# Tuning a nanobody against archaeal NusA

The starting design is a 113-residue nanobody (VHH) modelled on a largely helical patch of the probable transcription termination protein NusA from an Altiarchaeales archaeon.

Target sequence, possibly a single domain: MSRIKISADDLQLIKLFEKTTGARVKDCVHGEGAIGFIVAEGDMGLAIGKNGSKIKKVKDAMKSNIIVVEYSDNESNFLKNIFHPVPVKKLDLTMQDGKKSAKIQVAKKDRGKAIGEGGVKIKMARIIAERHHNIAEIILQTV

Starting nanobody: DVQLQASGGGSVQAGGSLRLSCVASQNIFSIPFLGWYRQVPGSQRERVALIFRKLPLYAGSVEGRFTISRDNAKNSIYLQMNNLKPEDSAVYYCRASRNSDYWGQGTQVTVSS

Predicted structure:
């Protein structure tokens, strides 16, 4: 079980997210070009809302690009959740030179979505994976 | 480093208004968190208002009465305090937070009954 330290400033953003969506939030992460919210397992539906209505309200309130990730204690499931809704075709976790490395395979047609505009999605994925599961490297490949 | 200069404090009667100003030594456009805190002697500083980019967030005790704003062109943040109560009496500190916390020197607000 990871122990995450959250700044007092980020706790205020978490409170707003929880009030707006009803989802329980475990963490708030600032990446290049986006804010990531890690929600408790089972709360992804609350965070997004019907037809994206709740996440749209959060985006409007924060004037920011928001990435929402469902937490999992299972490393493989968590990595798949980071890339949702992009289907992960294959996932390999290995240890090399004392660091964990994840090889993520997606369909060619989905590569752009997995990377995100300006690399925002893949950059956030790397921050979140390292922070919550000590995954030092994500290698994105296509099939 | 960011240097912050707070001003605008004073004495007012309950129900009155004050406007606090805080001028930064550097461009504040890229600073993600700007805010106002207050402290009564013997207590910890407490958050009064926070502005994240353009999103204001308030402590429950001041919501509806206080308004935080920023003026990037003047490198300034403001706190408009309306309907002041004696419990609002404190030293008010502006804050800028990026990689480190930068604090103003404080300005005293005293609200009498």
């Amino acid at each position: 079980m990871s122990r995450i330290k959250i700044s007092a400033d980020d706790l205020q953003l978490i409170k707003l997210f929880e009030k707006t969506t009803g989802a329980r939030v475990k963490d708030c992460v600032h990446g290049e070009g986006a804010i990531g919210f890690i929600v408790a397992e089972g709360d992804m539906g609350l965070a997004i809302g019907k037809n994206g209505s709740k996440i749209k309200k959060v985006k409007d309130a924060m004037k920011s690009n928001i990435i929402v990730v469902e937490y999992s204690d299972n490393e493989s499931n968590f990595l798949k959740n980071i890339f949702h809704p992009v289907p992960v075709k294959k996932l390999d976790l290995t240890m090399q030179d004392g660091k964990k490395s994840a090889k993520i395979q997606v369909a060619k047609k989905d590569r752009g979505k997995a990377i995100g505009e300006g690399g925002v999605k893949i950059k956030m994925a790397r921050i979140i994976a390292e922070r919550h599961h000590n995954i030092a490297e994500i290698i994105l490949q296509t099939v | 480093d960011v240097q912050l200069q707070a001003s605008g404090g004073g004495s007012v009667q309950a129900g009155g208004s004050l406007r606090l100003s805080c001028v930064a030594s550097q461009n504040i456009f890229s600073i993600p968190f700007l805010g106002w805190y207050r402290q009564v002697p013997g207590s910890q500083r407490e958050r009064v208002a926070l502005i994240f980019r353009k999103l204001p967030l308030y402590a429950g005790s001041v919501e509806g009465r206080f308004t935080i704003s920023r003026d990037n062109a003047k490198n300034s943040i403001y706190l408009q305090m309306n309907n002041l109560k004696p419990e609002d009496s404190a030293v008010y500190y502006c804050r800028a937070s990026r990689n480190s916390d930068y604090w103003g020197q404080g300005t005293q607000v005293t609200v009498s009954s």

Numbering runs sequentially along each chain, with no antibody scheme applied. Structures and binding outcomes alike are in silico predictions from a model of the interface, not measurements.

The binder's F33 in CDR1 rests on target D9, L13 and H30. In CDR2, F52 covers target L13, H30 and I35, L55 meets target L16 and M62, and L50 and L57 lean on target Q12. Framework R47 touches and hydrogen-bonds to that same glutamine, while R95 in CDR3 forms a salt bridge with target D9.

## Mutant 1

With I31F, P32W, L34V and L57F, the binder likely ranks above the starting design. In CDR1, W32 reaches target H30, where proline had no lasting contact, while positions 31 and 34 stay unengaged. In CDR2, F57 keeps the leucine's contact with target Q12 and adds L13. Meanwhile, binder L50 lets go of target Q12, and binder L55 of target L16.

The larger aromatic surfaces at 32 and 57 plausibly outweigh those losses, though no mutation is isolated here. All four carry forward.

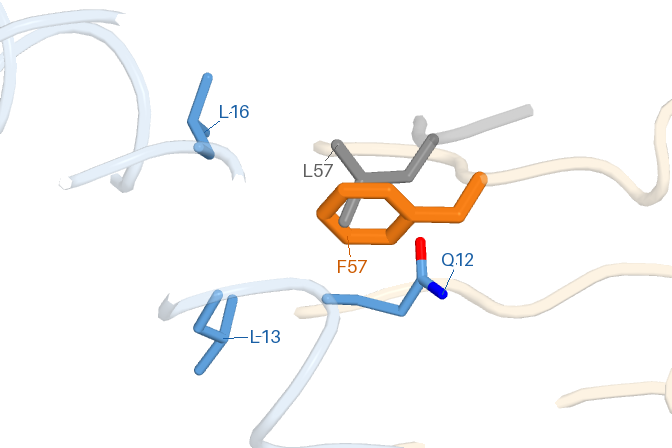
L57F beside target Q12, L13 and L16, with the old side chain gray, the new one orange and target residues blue. The close-ups each come from a single predicted structure, whose polar contacts are dashed; the description keeps to bonds found in a majority of the models.

## Mutant 2

For the binder carrying L50H, F52Y, R95K and S97N, predicted association is strongly disfavored relative to the best design so far. Beforehand, binder L50, R95 and, marginally, S97 gather around target D9, and F52 covers target L13, H30 and I35. The mutant has no reliable placement, so its contacts are unknown. Disturbing several neighbors of the aspartate at once may be the problem.

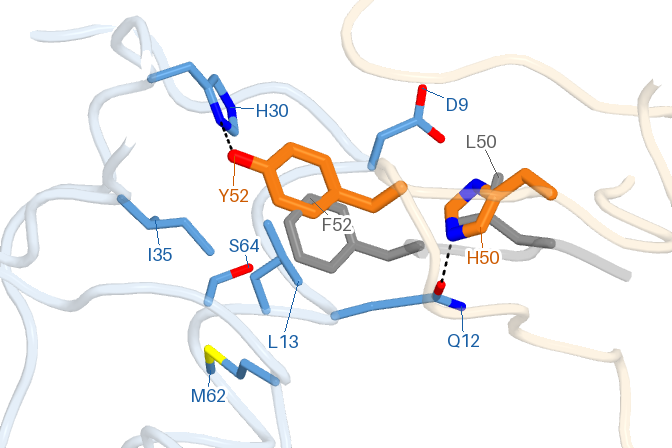
F52Y and L50H, shown with target D9, Q12, L13, H30 and I35.

## Mutant 3

The expected effect of F33L, F52S and R95V on affinity is severely detrimental. These mutations remove both phenyl rings from target L13 and H30, along with the charge that pairs with target D9. No convincing binding mode remains, and any of these losses could be responsible.

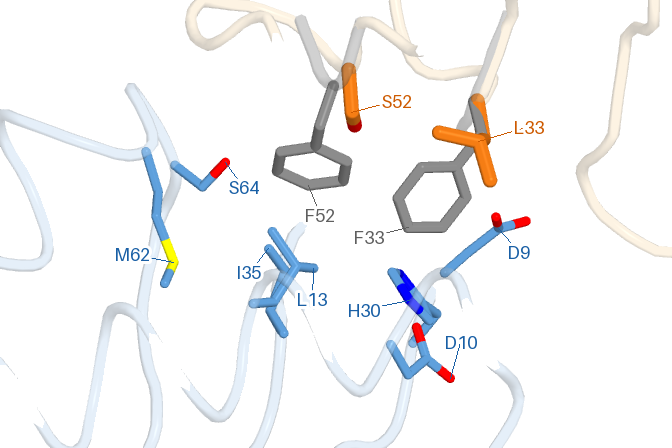
F52S and F33L overlaid on the earlier pose, near target D9, L13, H30 and I35.

## Mutant 4

With F33Y alone, the binder likely ranks above the best design so far. The ring still lies against target D9, L13 and H30, and its new hydroxyl hydrogen-bonds to target D10 and H30. Tyrosine seems to suit a spot where a hydrophobic surface has a polar rim, since it preserves the packing while reaching the polar groups. Y33 carries forward.

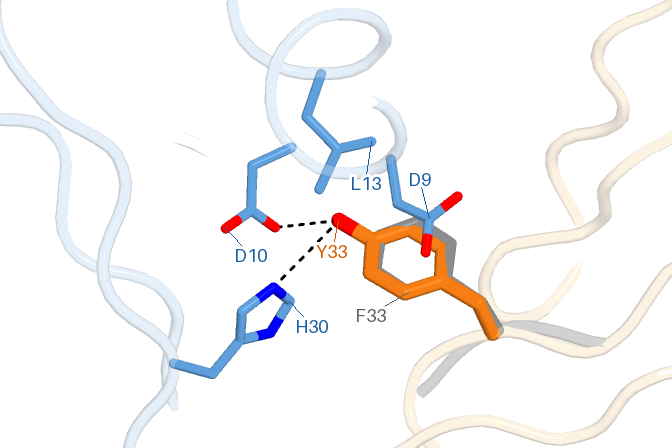
F33Y among target D9, D10, L13 and H30.

## Mutant 5

For the binder carrying Y33F, L50F and R98Q, modelled association is heavily disfavored against the best design so far. The reversion removes the hydroxyl that bonds to target D10 and H30, and L50F enlarges a side chain next to target D9. R98 in CDR3 has no steady contact to lose. The mutant cannot be placed with confidence. Since earlier designs dock with F33, the reversion alone probably does not explain that.

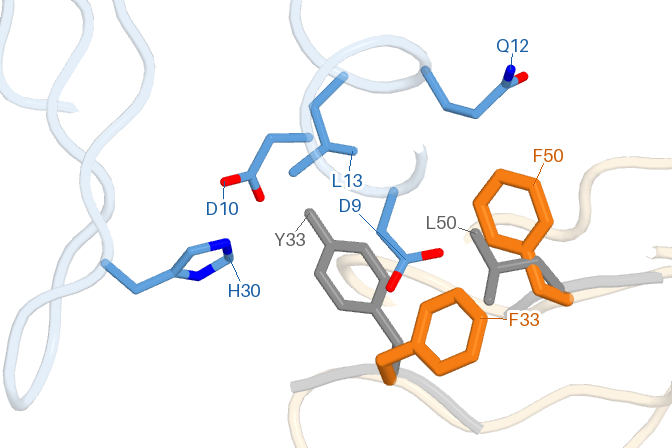
Y33F and L50F superimposed on the earlier pose, with target D9, D10, Q12 and H30.

## Mutant 6

L50N, F52S, R95Y and R98N are predicted to be very detrimental to affinity. Small polar residues replace the leucine on target D9 and the ring on target L13, H30 and I35, and tyrosine cannot supply the arginine's salt bridge. Only position 98 lacks a contact beforehand. No dependable pose emerges, plausibly because packing and charge pairing go together.

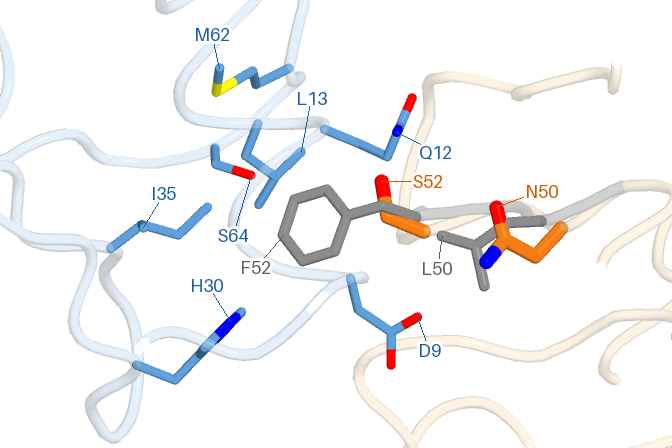
F52S and L50N laid onto the earlier pose, beside target D9, Q12, L13, H30 and I35.

## Mutant 7

With R53G, the binder likely ranks below the best design so far. R53 in CDR2 hydrogen-bonds to S64 in a target loop, whereas glycine makes no lasting contact. Losing that bond is the simplest explanation, though glycine may also loosen CDR2.

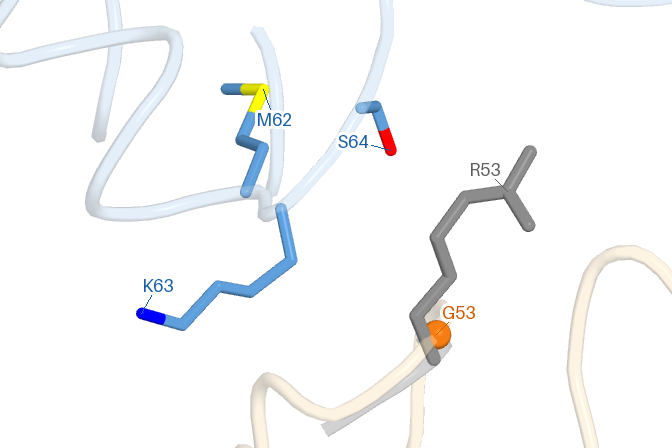
R53G opposite target M62, K63 and S64.

## Mutant 8

For the binder carrying L50F, R95V and S97D, computed association is far less favorable than for the best design so far. All three original residues meet target D9, with S97 only grazing it. The mutations add bulk, remove a positive charge and introduce a negative one near that aspartate. Repulsion is a reasonable guess, but the resulting pose is too uncertain to show it.

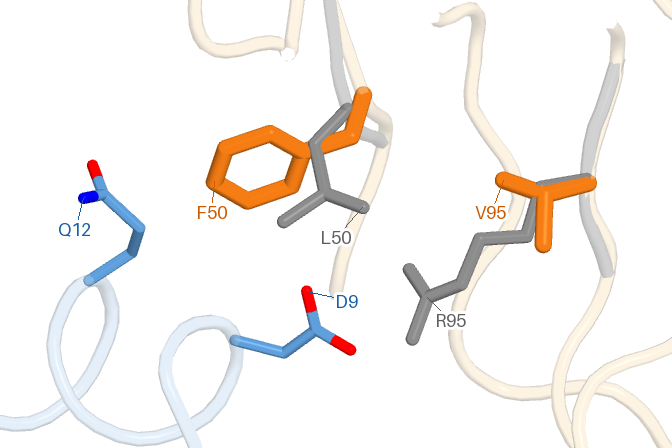
L50F and R95V overlaid on the earlier pose, next to target D9 and Q12.

## Mutant 9

The predicted effect of Y33W, F57Y and S97A on affinity is strongly detrimental. Tryptophan is bulkier than Y33 and lacks the hydroxyl that bonds to target D10 and H30. F57Y adds a polar group to the ring on target Q12 and L13, and S97A trims a residue at the edge of target D9. Crowding at 33 is plausible, but with no trustworthy placement the cause stays open.

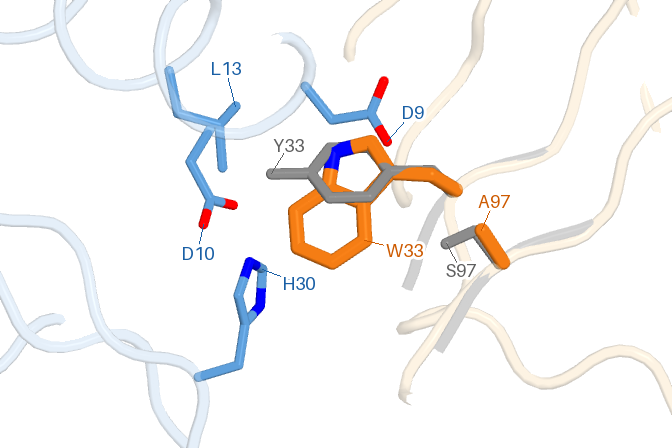
Y33W and S97A superimposed on the earlier pose, with target D9, D10, L13 and H30.

## Mutant 10

With V34L, R53K and K54E, the binder likely ranks far above the best design so far. K53 keeps the arginine's hydrogen bond to target S64 and adds one to the backbone of target K63. Binder L50 also regains its contact with target Q12. Neither position 34, now leucine again, nor position 54 steadily touches the target before or after.

Lysine may fit this loop better than arginine, but the other mutations could help by shaping the binder or shifting its charge. All three carry forward.

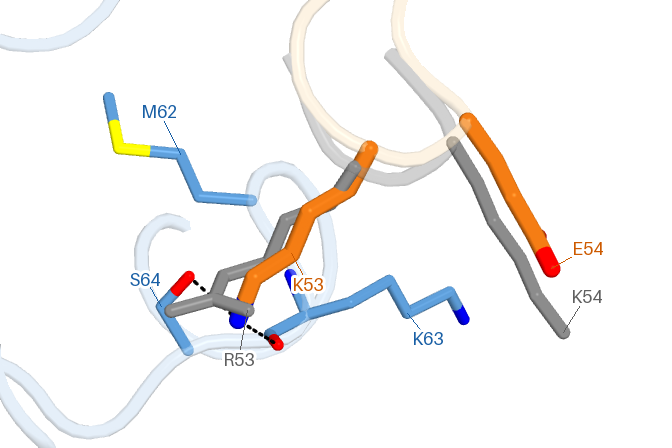
R53K and K54E facing target M62, K63 and S64.

## Mutant 11

For the binder carrying Y33Q, F52M, E54R and R98Y, predicted association is sharply disfavored relative to the best design so far. Flexible chains replace both rings that share target L13 and H30, and no credible pose is found. E54 and R98 have no steady contacts beforehand, which makes the lost aromatics the likelier cause without proving it.

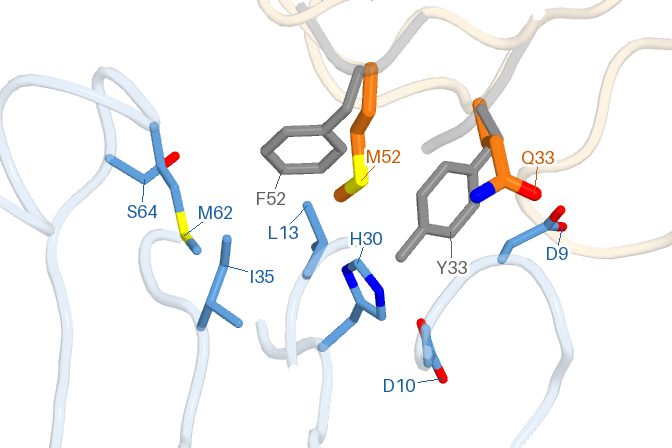
F52M and Y33Q laid onto the earlier pose, near target D9, D10, L13, H30 and I35.

## Mutant 12

Essentially no effect on affinity is expected from F29S, S30R and D101E. These CDR1 and CDR3 positions hold no lasting target contact in either form. Binder S97 gains a hydrogen bond to target D9, a reminder that an extra modelled bond need not improve a design. The mutations are not kept.

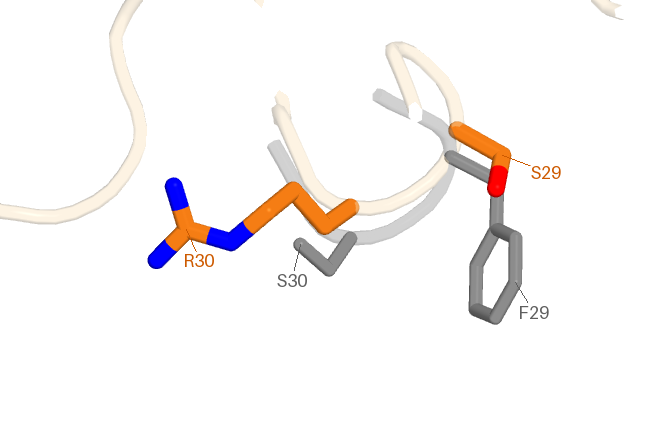
F29S and S30R, with no target residue near enough to draw.

## Mutant 13

With S100T, the binder likely ranks alongside the best design so far. Neither serine nor threonine engages the target from this CDR3 position, so the added methyl presumably has little to act on. S100 stays.

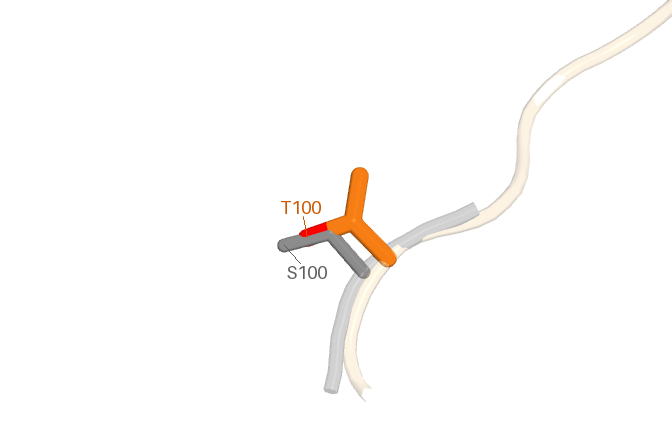
S100T, with no target residue in drawing range.

## Mutant 14

For the binder carrying P56A, modelled association is strongly disfavored relative to the best design so far. Neither residue has a steady target contact, yet binder W32 loses target H30 while binder E54 picks up target K63. Proline restricts the backbone, so it may hold CDR2 in a shape that seats the whole interface. Contacts at 56 itself do not explain the drop.

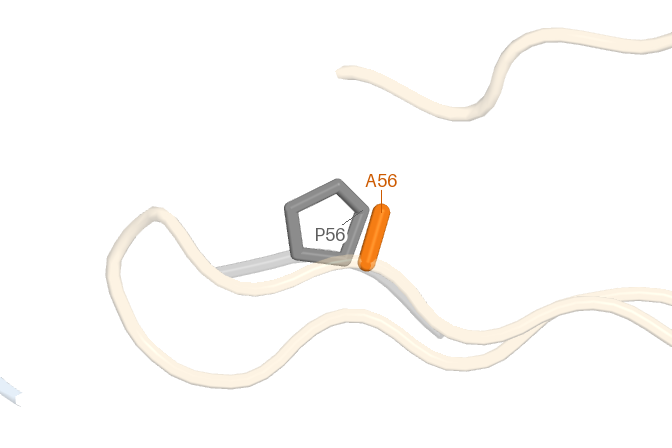
P56A, with no target residue close enough to show.

## Mutant 15

S30R by itself is expected to leave affinity about unchanged. As in mutant 12, neither the serine nor the longer, charged arginine finds a steady partner on the target. S30 stays.

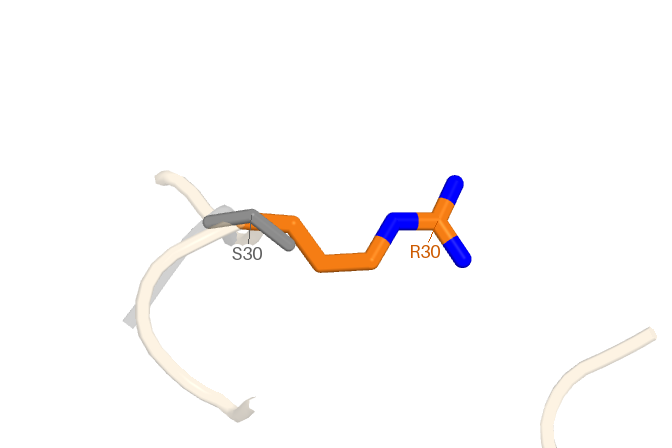
S30R, with the target too distant to draw.

## Mutant 16

With F52Y, the binder likely ranks level with the best design so far. Tyrosine stays on target L13 but trades the contacts with target H30 and I35 for a hydrogen bond to target S64. Gain and loss appear to cancel, unlike at position 33, where the hydroxyl costs no packing. F52 stays.

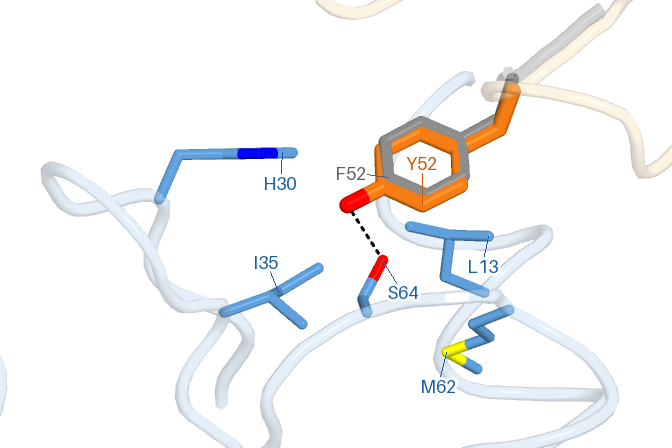
F52Y among target L13, H30, I35, M62 and S64.

## Mutant 17

For the binder carrying F52S, computed association is disfavored relative to the best design so far. Serine only brushes target L13 and no longer reaches target H30 or I35. Binder K53 also loses its bond to the backbone of target K63, while binder Y33 gains one to the backbone of target D9. That gain apparently cannot make up for the missing ring.

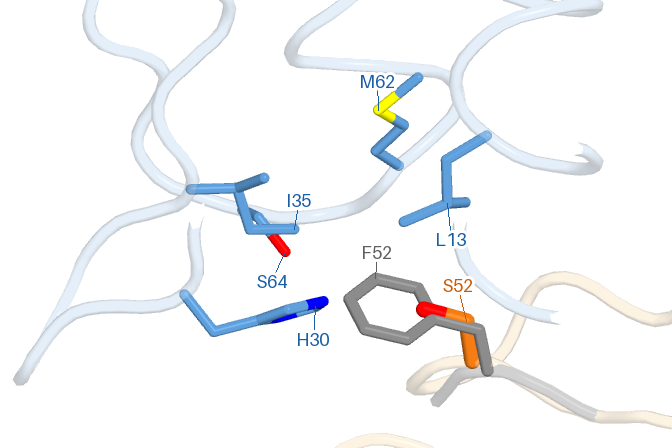
F52S beside target L13, H30, I35, M62 and S64.

## Mutant 18

The predicted effect of S97P on affinity is severely detrimental. Both residues merely graze target D9, so the contacts do not account for it. Proline removes a backbone NH and constrains the chain, which might distort CDR3 near the binder's R95.

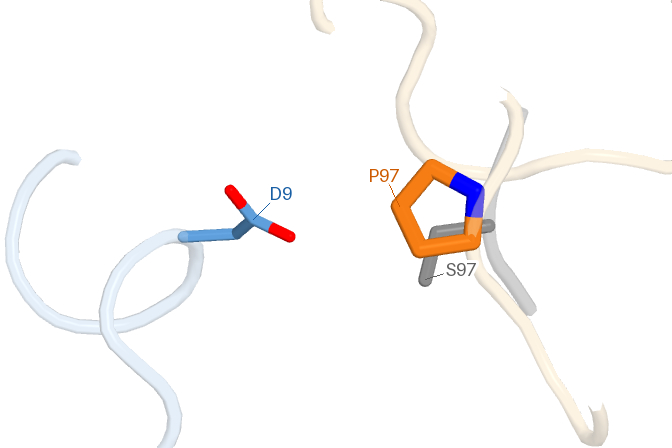
S97P next to target D9.

## What this target wants from a binder

The best design overall is mutant 10, which has a confidently modelled interface and is predicted to bind far better than the start. Its net mutations are I31F, P32W, F33Y, R53K, K54E and L57F.

Final nanobody: DVQLQASGGGSVQAGGSLRLSCVASQNIFSFWYLGWYRQVPGSQRERVALIFKELPFYAGSVEGRFTISRDNAKNSIYLQMNNLKPEDSAVYYCRASRNSDYWGQGTQVTVSS

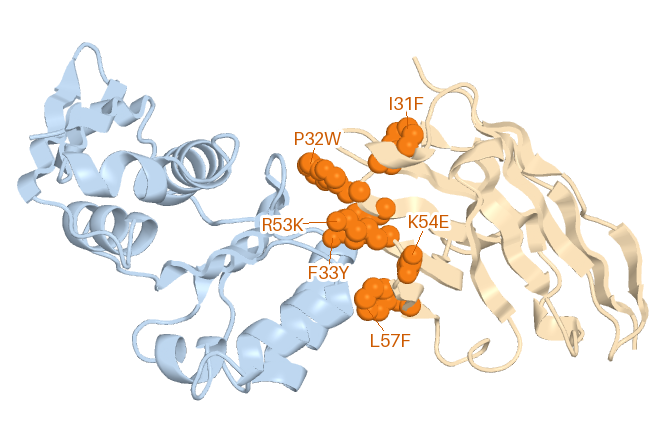
The whole final complex, with the target pale blue, the binder pale orange and side chains that differ from the start as orange spheres.

The predictions favor an aromatic cluster over target Q12, L13, H30 and I35, supplied by binder W32, Y33, F52 and F57. The clearest evidence is for tyrosine at 33, whose hydroxyl reaches target D10 and H30, and for a ring at 52, either phenylalanine or tyrosine. W32 and F57 are supported only as part of a group.

Around that cluster, the favored design uses positive side chains. Binder R47 and R95 form salt bridges with target D9, with L50 packed against target D9 and Q12, while binder K53 hydrogen-bonds to the target loop at K63 and S64. Every mutant replacing binder L50 or R95 fares far worse, although neither is changed alone.

The predictions argue against shrinking binder position 52 to serine or 53 to glycine, swapping P56 for alanine, or putting proline at 97. The mutations tried at 29, 30, 100 and 101 make little difference, but positions 56 and 97 suggest that a residue with little or no target contact can still matter through the shape of its loop.